A nanobody against a cyanobacterial DUF4327 protein

The starting design was a 123-residue nanobody modelled against a DUF4327 domain-containing protein from Cyanophyceae, with all three of its binding loops (CDRs) on a largely helical surface. The effect of each replacement was inferred from a predicted complex, so structures and outcomes alike were computed rather than measured. Residues are numbered sequentially along each chain, without an antibody numbering scheme.

Target sequence: MAVLERYCISDFQDEVRALVARGSVGRQQRIYELKRFFDDRQWPEVEHLLNEYDYLLRGRIIDLVGAECWTND

Starting design: QVQLVESGGGMVQPGGSLRLSCAASGFSMYFSSMHWVRRAPGKGPEWVSTISGGGDTIYYADSVKGRFTISRDNAKNTLYLQMNSLKPEDTALYYCAKGILFSPVGIEDLHYWGQGTQVTVSS

In CDR1, Ser28, Tyr30 and Phe31 covered a target patch formed by Tyr7, Asp11, Phe12 and Gln42. The binder's Ser32 and Lys98 made polar contacts with target Glu15, while CDR2 gathered around target Asp39 and Arg41. In CDR3, Ile100 through Ser103 lay across the target's Ala18, Leu19, Arg22, Phe37 and Phe38.

Round 1 made the replacement Phe102→Asn in CDR3. Judged against the starting design, the variant's predicted hold on the target was far firmer. Phenylalanine had offered only a backbone hydrogen bond to target Phe37. Asparagine kept it, rested against Phe37, and used its side chain to hydrogen bond with that residue's backbone and with target Asp39 and Gln42. A small amide that can both donate and accept hydrogen bonds probably suited this polar spot better than a ring, though contacts elsewhere also shifted. The variant became the current lead.

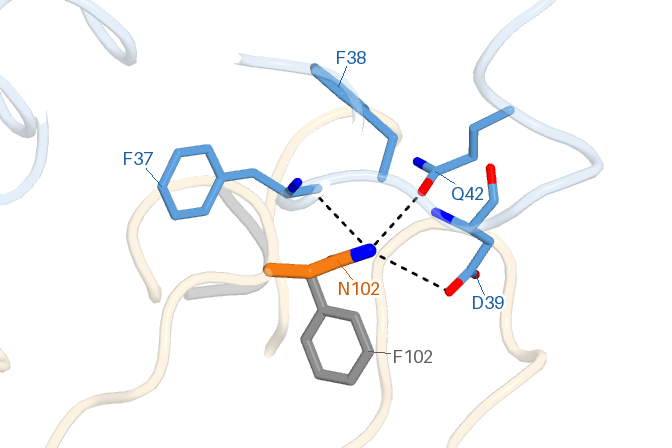
Phe102→Asn, with the old side chain in gray, the new one in orange, and target Phe37, Phe38, Asp39 and Gln42 in blue. Dashes in these pictures mark polar contacts in a single prediction; the description keeps to bonds found in a majority of the models.

Round 2 tried Asp56→Gly in CDR2, and the modelled interaction suffered greatly. Aspartate had formed a salt bridge with target Arg41 and a backbone hydrogen bond to target Asp39, despite sharing the latter's charge. The variant could not be placed reliably. Losing the salt bridge and loosening an already glycine-rich loop may both have contributed.

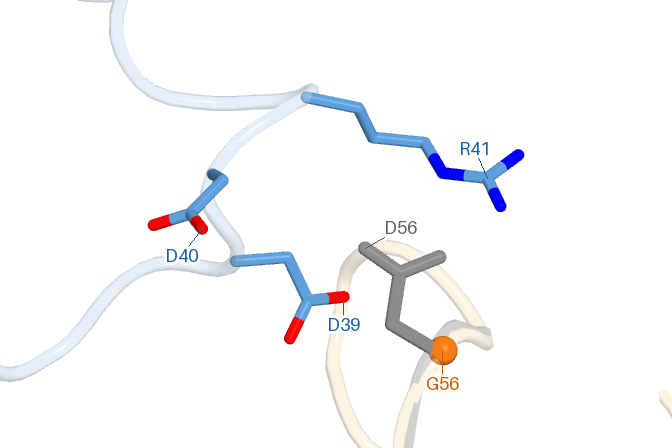
Asp56→Gly laid onto the earlier design's pose, beside target Asp39, Asp40 and Arg41.

In round 3, the sequence containing Gly53→Phe was predicted to bind far more loosely than the current lead. This CDR2 glycine had only grazed target Asp39 and Gln42. No dependable pose emerged with phenylalanine, perhaps because the loop had no room for a ring.

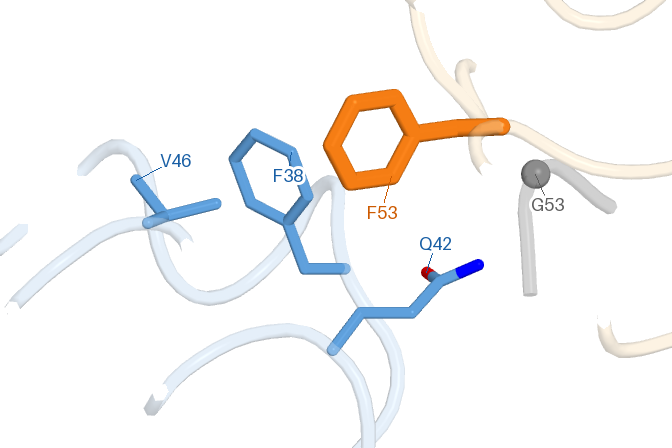
Gly53→Phe with target Phe38, Gln42 and Val46.

For predicted binding, round 4's Phe27→Tyr in CDR1 was about neutral, and it was not kept. Either ring made only glancing contact with target Asp11, so the added hydroxyl apparently had little to engage.

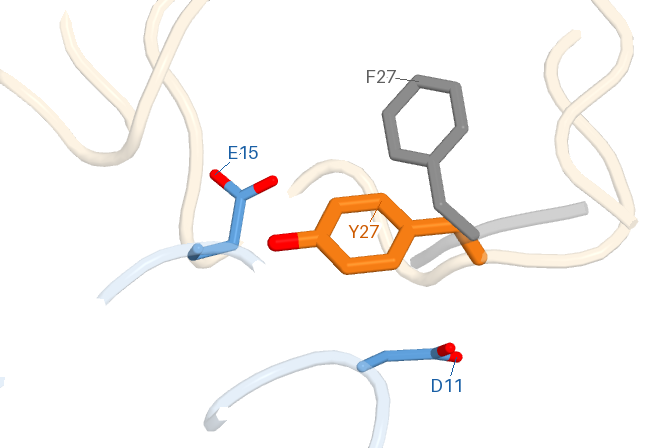
Phe27→Tyr with target Asp11 and Glu15.

Round 5 introduced Gly55→Lys in CDR2. Against the current lead, the computed hold was far looser. The glycine backbone had hydrogen bonded to target Asp39, whereas the lysine variant had no trustworthy placement. A positive charge might seem suited to that acidic neighbour, but the turn may have needed a backbone shape that glycine adopts more easily.

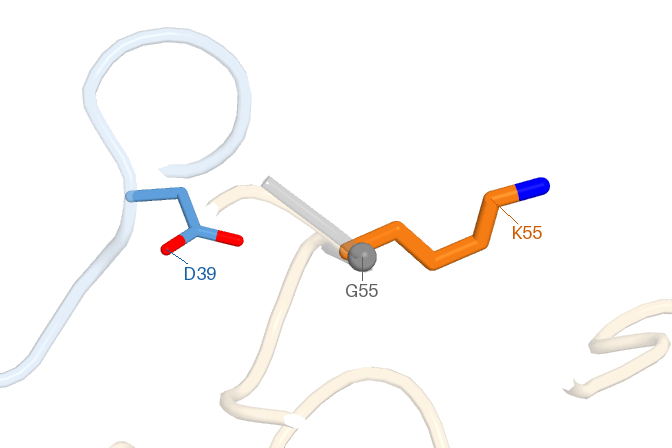
Gly55→Lys laid onto the earlier design's pose, beside target Asp39.

Round 6 brought Ser103→Glu in CDR3, and the predicted interaction benefited. In the current lead, serine had simply rested on target Phe37. Glutamate kept that contact and reached further across the target, touching Leu19, forming a salt bridge with Arg22 and hydrogen bonding to Ser24. Its length and charge apparently outweighed the loss of the bonds that the binder's Pro104 and Asp109 had made to Arg22. The replacement was carried forward alongside Asn102.

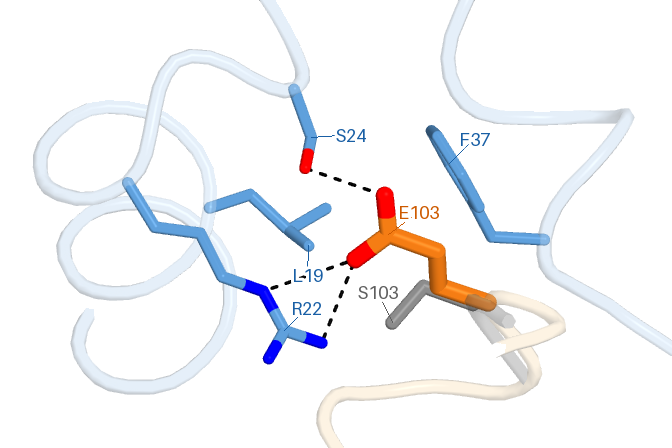
Ser103→Glu with target Leu19, Arg22, Ser24 and Phe37.

In round 7, the sequence with Leu101→Met in CDR3 was computed to bind far more loosely. Leucine had nestled among target Glu15, Leu19, Phe37 and Phe38. Methionine retained these and added target Phe12 and Val16, while the binder's Ile100 lost contact with Glu15. The contacts did not explain so large a drop, though a flexible, unbranched chain may have fitted less well.

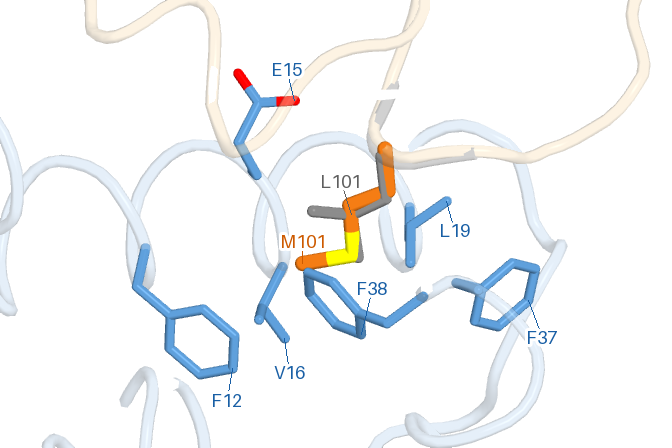
Leu101→Met with target Phe12, Glu15, Val16, Leu19, Phe37 and Phe38.

Round 8's Glu103→Phe was detrimental to predicted binding. The ring lay against the same target residues as glutamate, but could make neither the salt bridge to Arg22 nor the hydrogen bond to Ser24. The binder's Asp109 regained its salt bridge with Arg22 without making up the difference. This suggested that glutamate's polar end mattered beyond the space it filled.

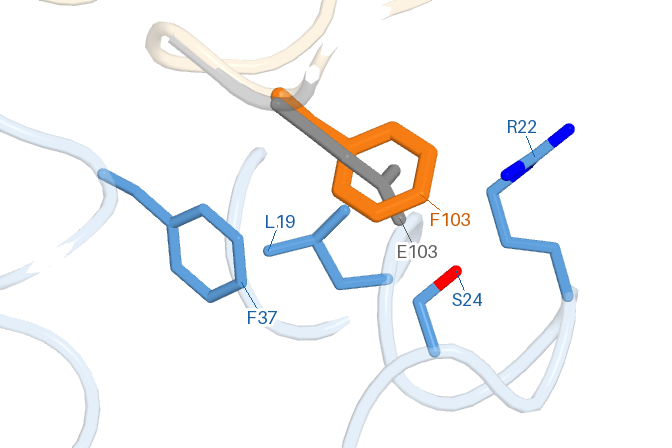
Glu103→Phe with target Leu19, Arg22, Ser24 and Phe37.

Round 9 tested Phe31→Met in CDR1, and the modelled hold was looser than the current lead's. Phenylalanine had sat against target Tyr7, Asp11, Phe12 and Glu15. Methionine lost Asp11, and the binder's neighbouring Tyr30 lost its packing against target Gln42 and its hydrogen bond to target Glu45. The rigid ring may have both filled this patch and helped position its neighbour.

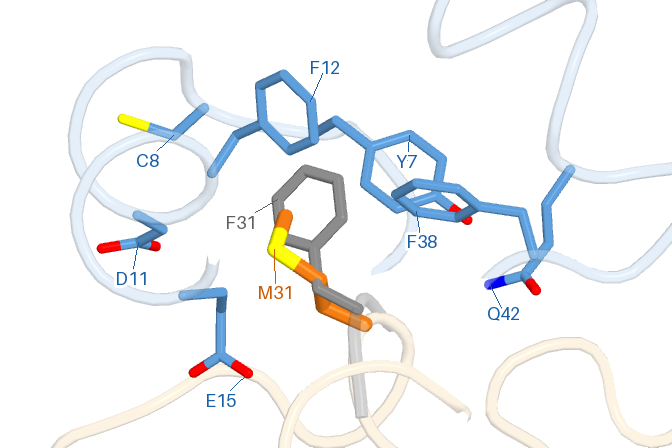
Phe31→Met with target residues including Tyr7, Asp11, Phe12 and Glu15.

With His111→Pro in round 10, the computed interaction benefited. Both residues, late in CDR3, only brushed target Arg22, so the contacts offered no explanation. Proline restricts the backbone and might have steadied the loop. It joined Asn102 and Glu103 in the current lead.

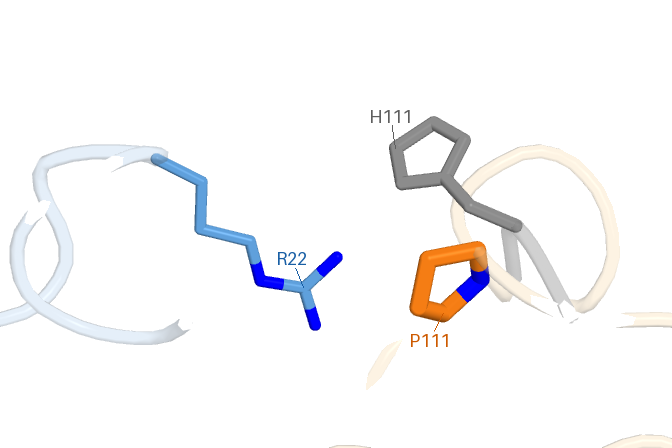
His111→Pro with target Arg22.

In round 11, the sequence containing Phe31→Asn was predicted to bind far more loosely. The ring's packing against target Tyr7, Asp11, Phe12 and Glu15 gave way to a complex too uncertain to interpret. Together with the milder loss from methionine, this pointed to a need for hydrophobic bulk here, preferably aromatic.

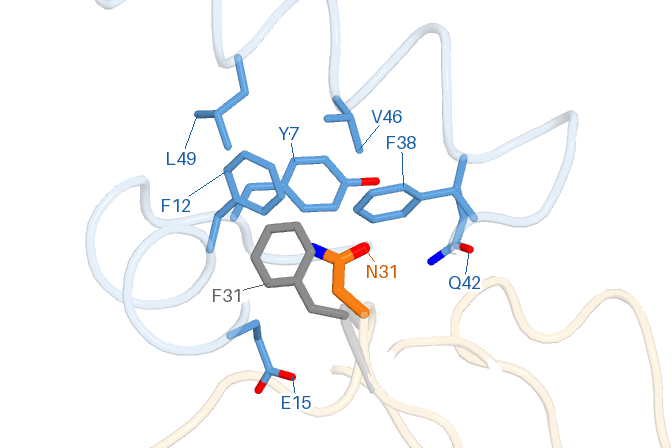
Phe31→Asn laid onto the earlier design's pose, with target residues including Tyr7, Phe12, Glu15 and Phe38.

For modelled binding, round 12's Ser32→Tyr in CDR1 was highly detrimental. Serine had hydrogen bonded to target Glu15, and the variant found no convincing position on the target. Tyrosine also bears a hydroxyl, but on a large ring that probably could not fit the same space.

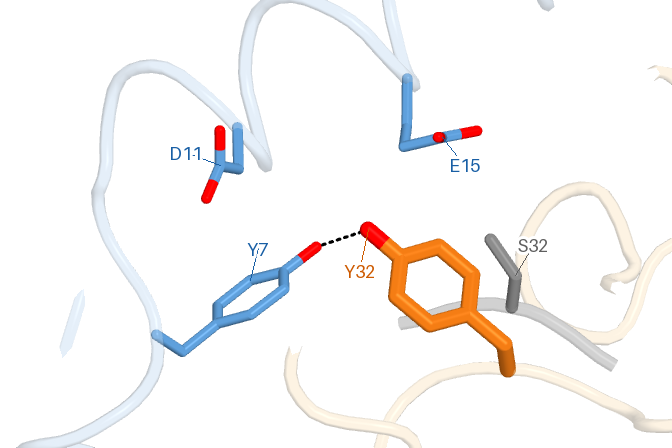
Ser32→Tyr with target Tyr7, Asp11 and Glu15.

Round 13 made the replacement Asp56→Arg, and the predicted hold was far looser than the current lead's. The pose shifted, with arginine pairing with target Asp11 in place of aspartate's contacts to Asp39 and Arg41. The binder's Ser52 and Gly54 lost their hydrogen bonds to Asp39, and its Tyr30 lost the one to target Glu45. As with glycine, removing the like charge beside Asp39 did not pay, plausibly because the pairing with Arg41 helped locate CDR2.

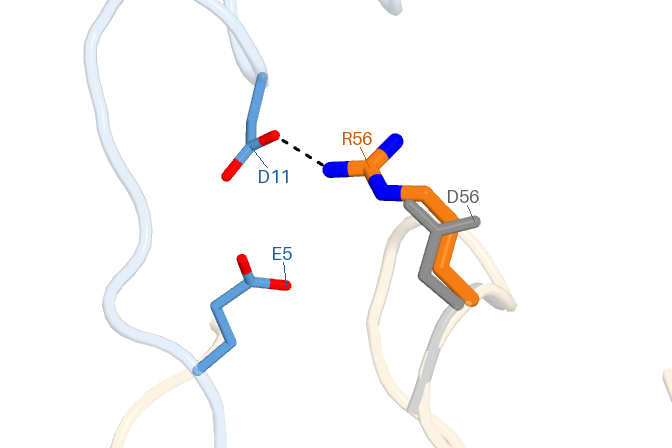
Asp56→Arg with the old binder laid onto the new pose, beside target Glu5 and Asp11.

Round 14 tried Leu101→Ile, and the modelled interaction suffered. Isoleucine touched the same target residues as leucine and kept the backbone hydrogen bond to Glu15. As with methionine, however, the binder's Ile100 lost its contact with Glu15. The site appeared sensitive to side-chain shape, down to the position of a branch.

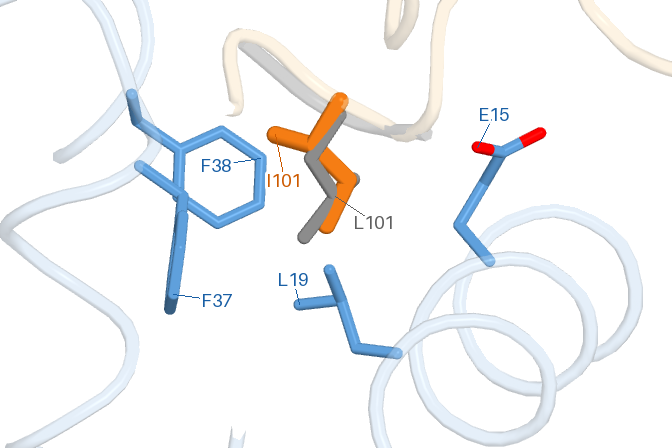
Leu101→Ile with target Glu15, Leu19, Phe37 and Phe38.

In round 15, the sequence with Gly54→Ser in CDR2 was expected to bind about as tightly as the current lead. Serine kept glycine's backbone hydrogen bond to target Asp39, added bonds to Asp39 and Arg41, and touched Gln42. Meanwhile the binder's Asp56 and Asn102 lost their hydrogen bonds to Asp39. The gains and losses seemed to cancel, and glycine stayed.

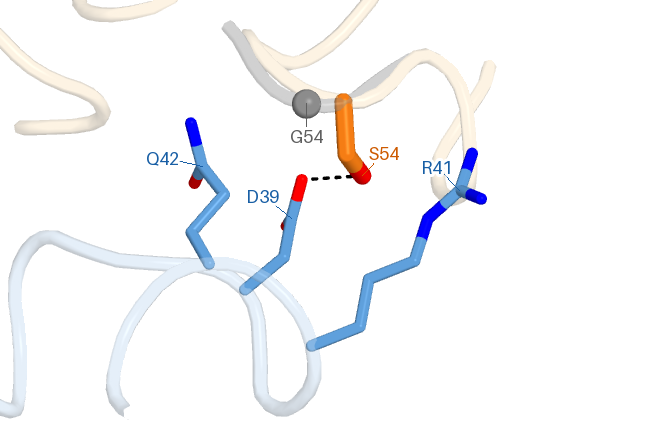
Gly54→Ser with target Asp39, Arg41 and Gln42.

Round 16's Asn102→Tyr was strongly detrimental to computed binding. Of asparagine's network with target Phe37, Asp39 and Gln42, only the bond between the two backbones at Phe37 survived. Tyrosine thus behaved like the original phenylalanine, supporting the view that the site favored a compact amide.

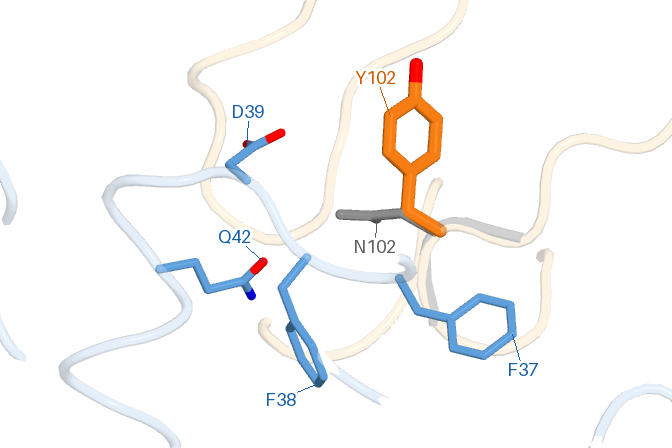
Asn102→Tyr with target Phe37, Phe38, Asp39 and Gln42.

Round 17 introduced Ile100→Asp in CDR3. Judged against the current lead, the predicted hold was far looser. Isoleucine had lain along the target helix at Glu15, Ala18, Leu19 and Arg22, and the variant yielded no reliable pose. Aspartate probably sacrificed hydrophobic contact and brought a negative charge near Glu15, costs that nearby Arg22 could not offset.

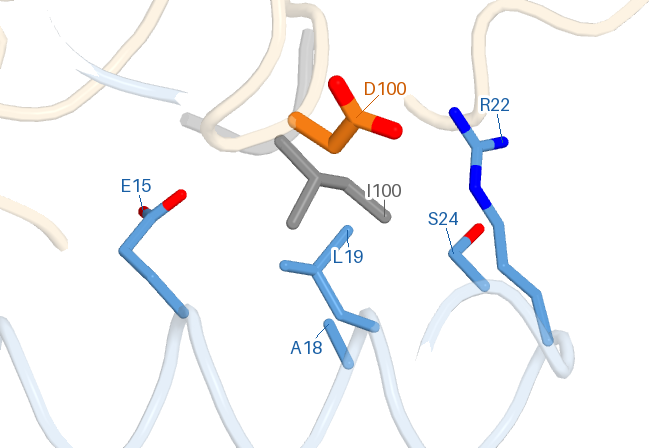
Ile100→Asp laid onto the earlier design's pose, beside target Glu15, Ala18, Leu19, Arg22 and Ser24.

The best design overall was that of round 10, carrying Phe102→Asn, Ser103→Glu and His111→Pro. Its interface was confidently modelled, and its predicted binding was far better than the starting design's.

Final design: QVQLVESGGGMVQPGGSLRLSCAASGFSMYFSSMHWVRRAPGKGPEWVSTISGGGDTIYYADSVKGRFTISRDNAKNTLYLQMNSLKPEDTALYYCAKGILNEPVGIEDLPYWGQGTQVTVSS

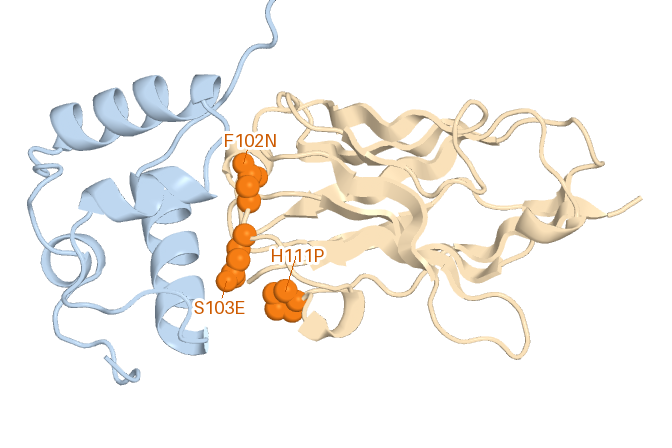
The whole final complex, with the target in pale blue, the binder in pale orange and the side chains that differ from the start as orange spheres.

The predictions favored closely fitted hydrophobic side chains surrounded by specific polar contacts. On the binder, that meant an aromatic Phe31 against target Tyr7 and Phe12, Ile100 along the helix at target Ala18 and Leu19, and leucine in particular at 101, against target Phe37 and Phe38. Around these, they favored a small amide at 102 for target Phe37, Asp39 and Gln42, acids at 103 and 56 for target Arg22 and Arg41 respectively, and a small hydroxyl at 32 for target Glu15. Proline was preferred at 111 for reasons the contacts did not reveal, while Tyr27 and Ser54 were tolerated without gain. The predictions argued against aromatic rings at binder positions 32, 53, 102 and 103, lysine in place of Gly55, removal of the acid at 56, and small polar or charged residues at 31 and 100.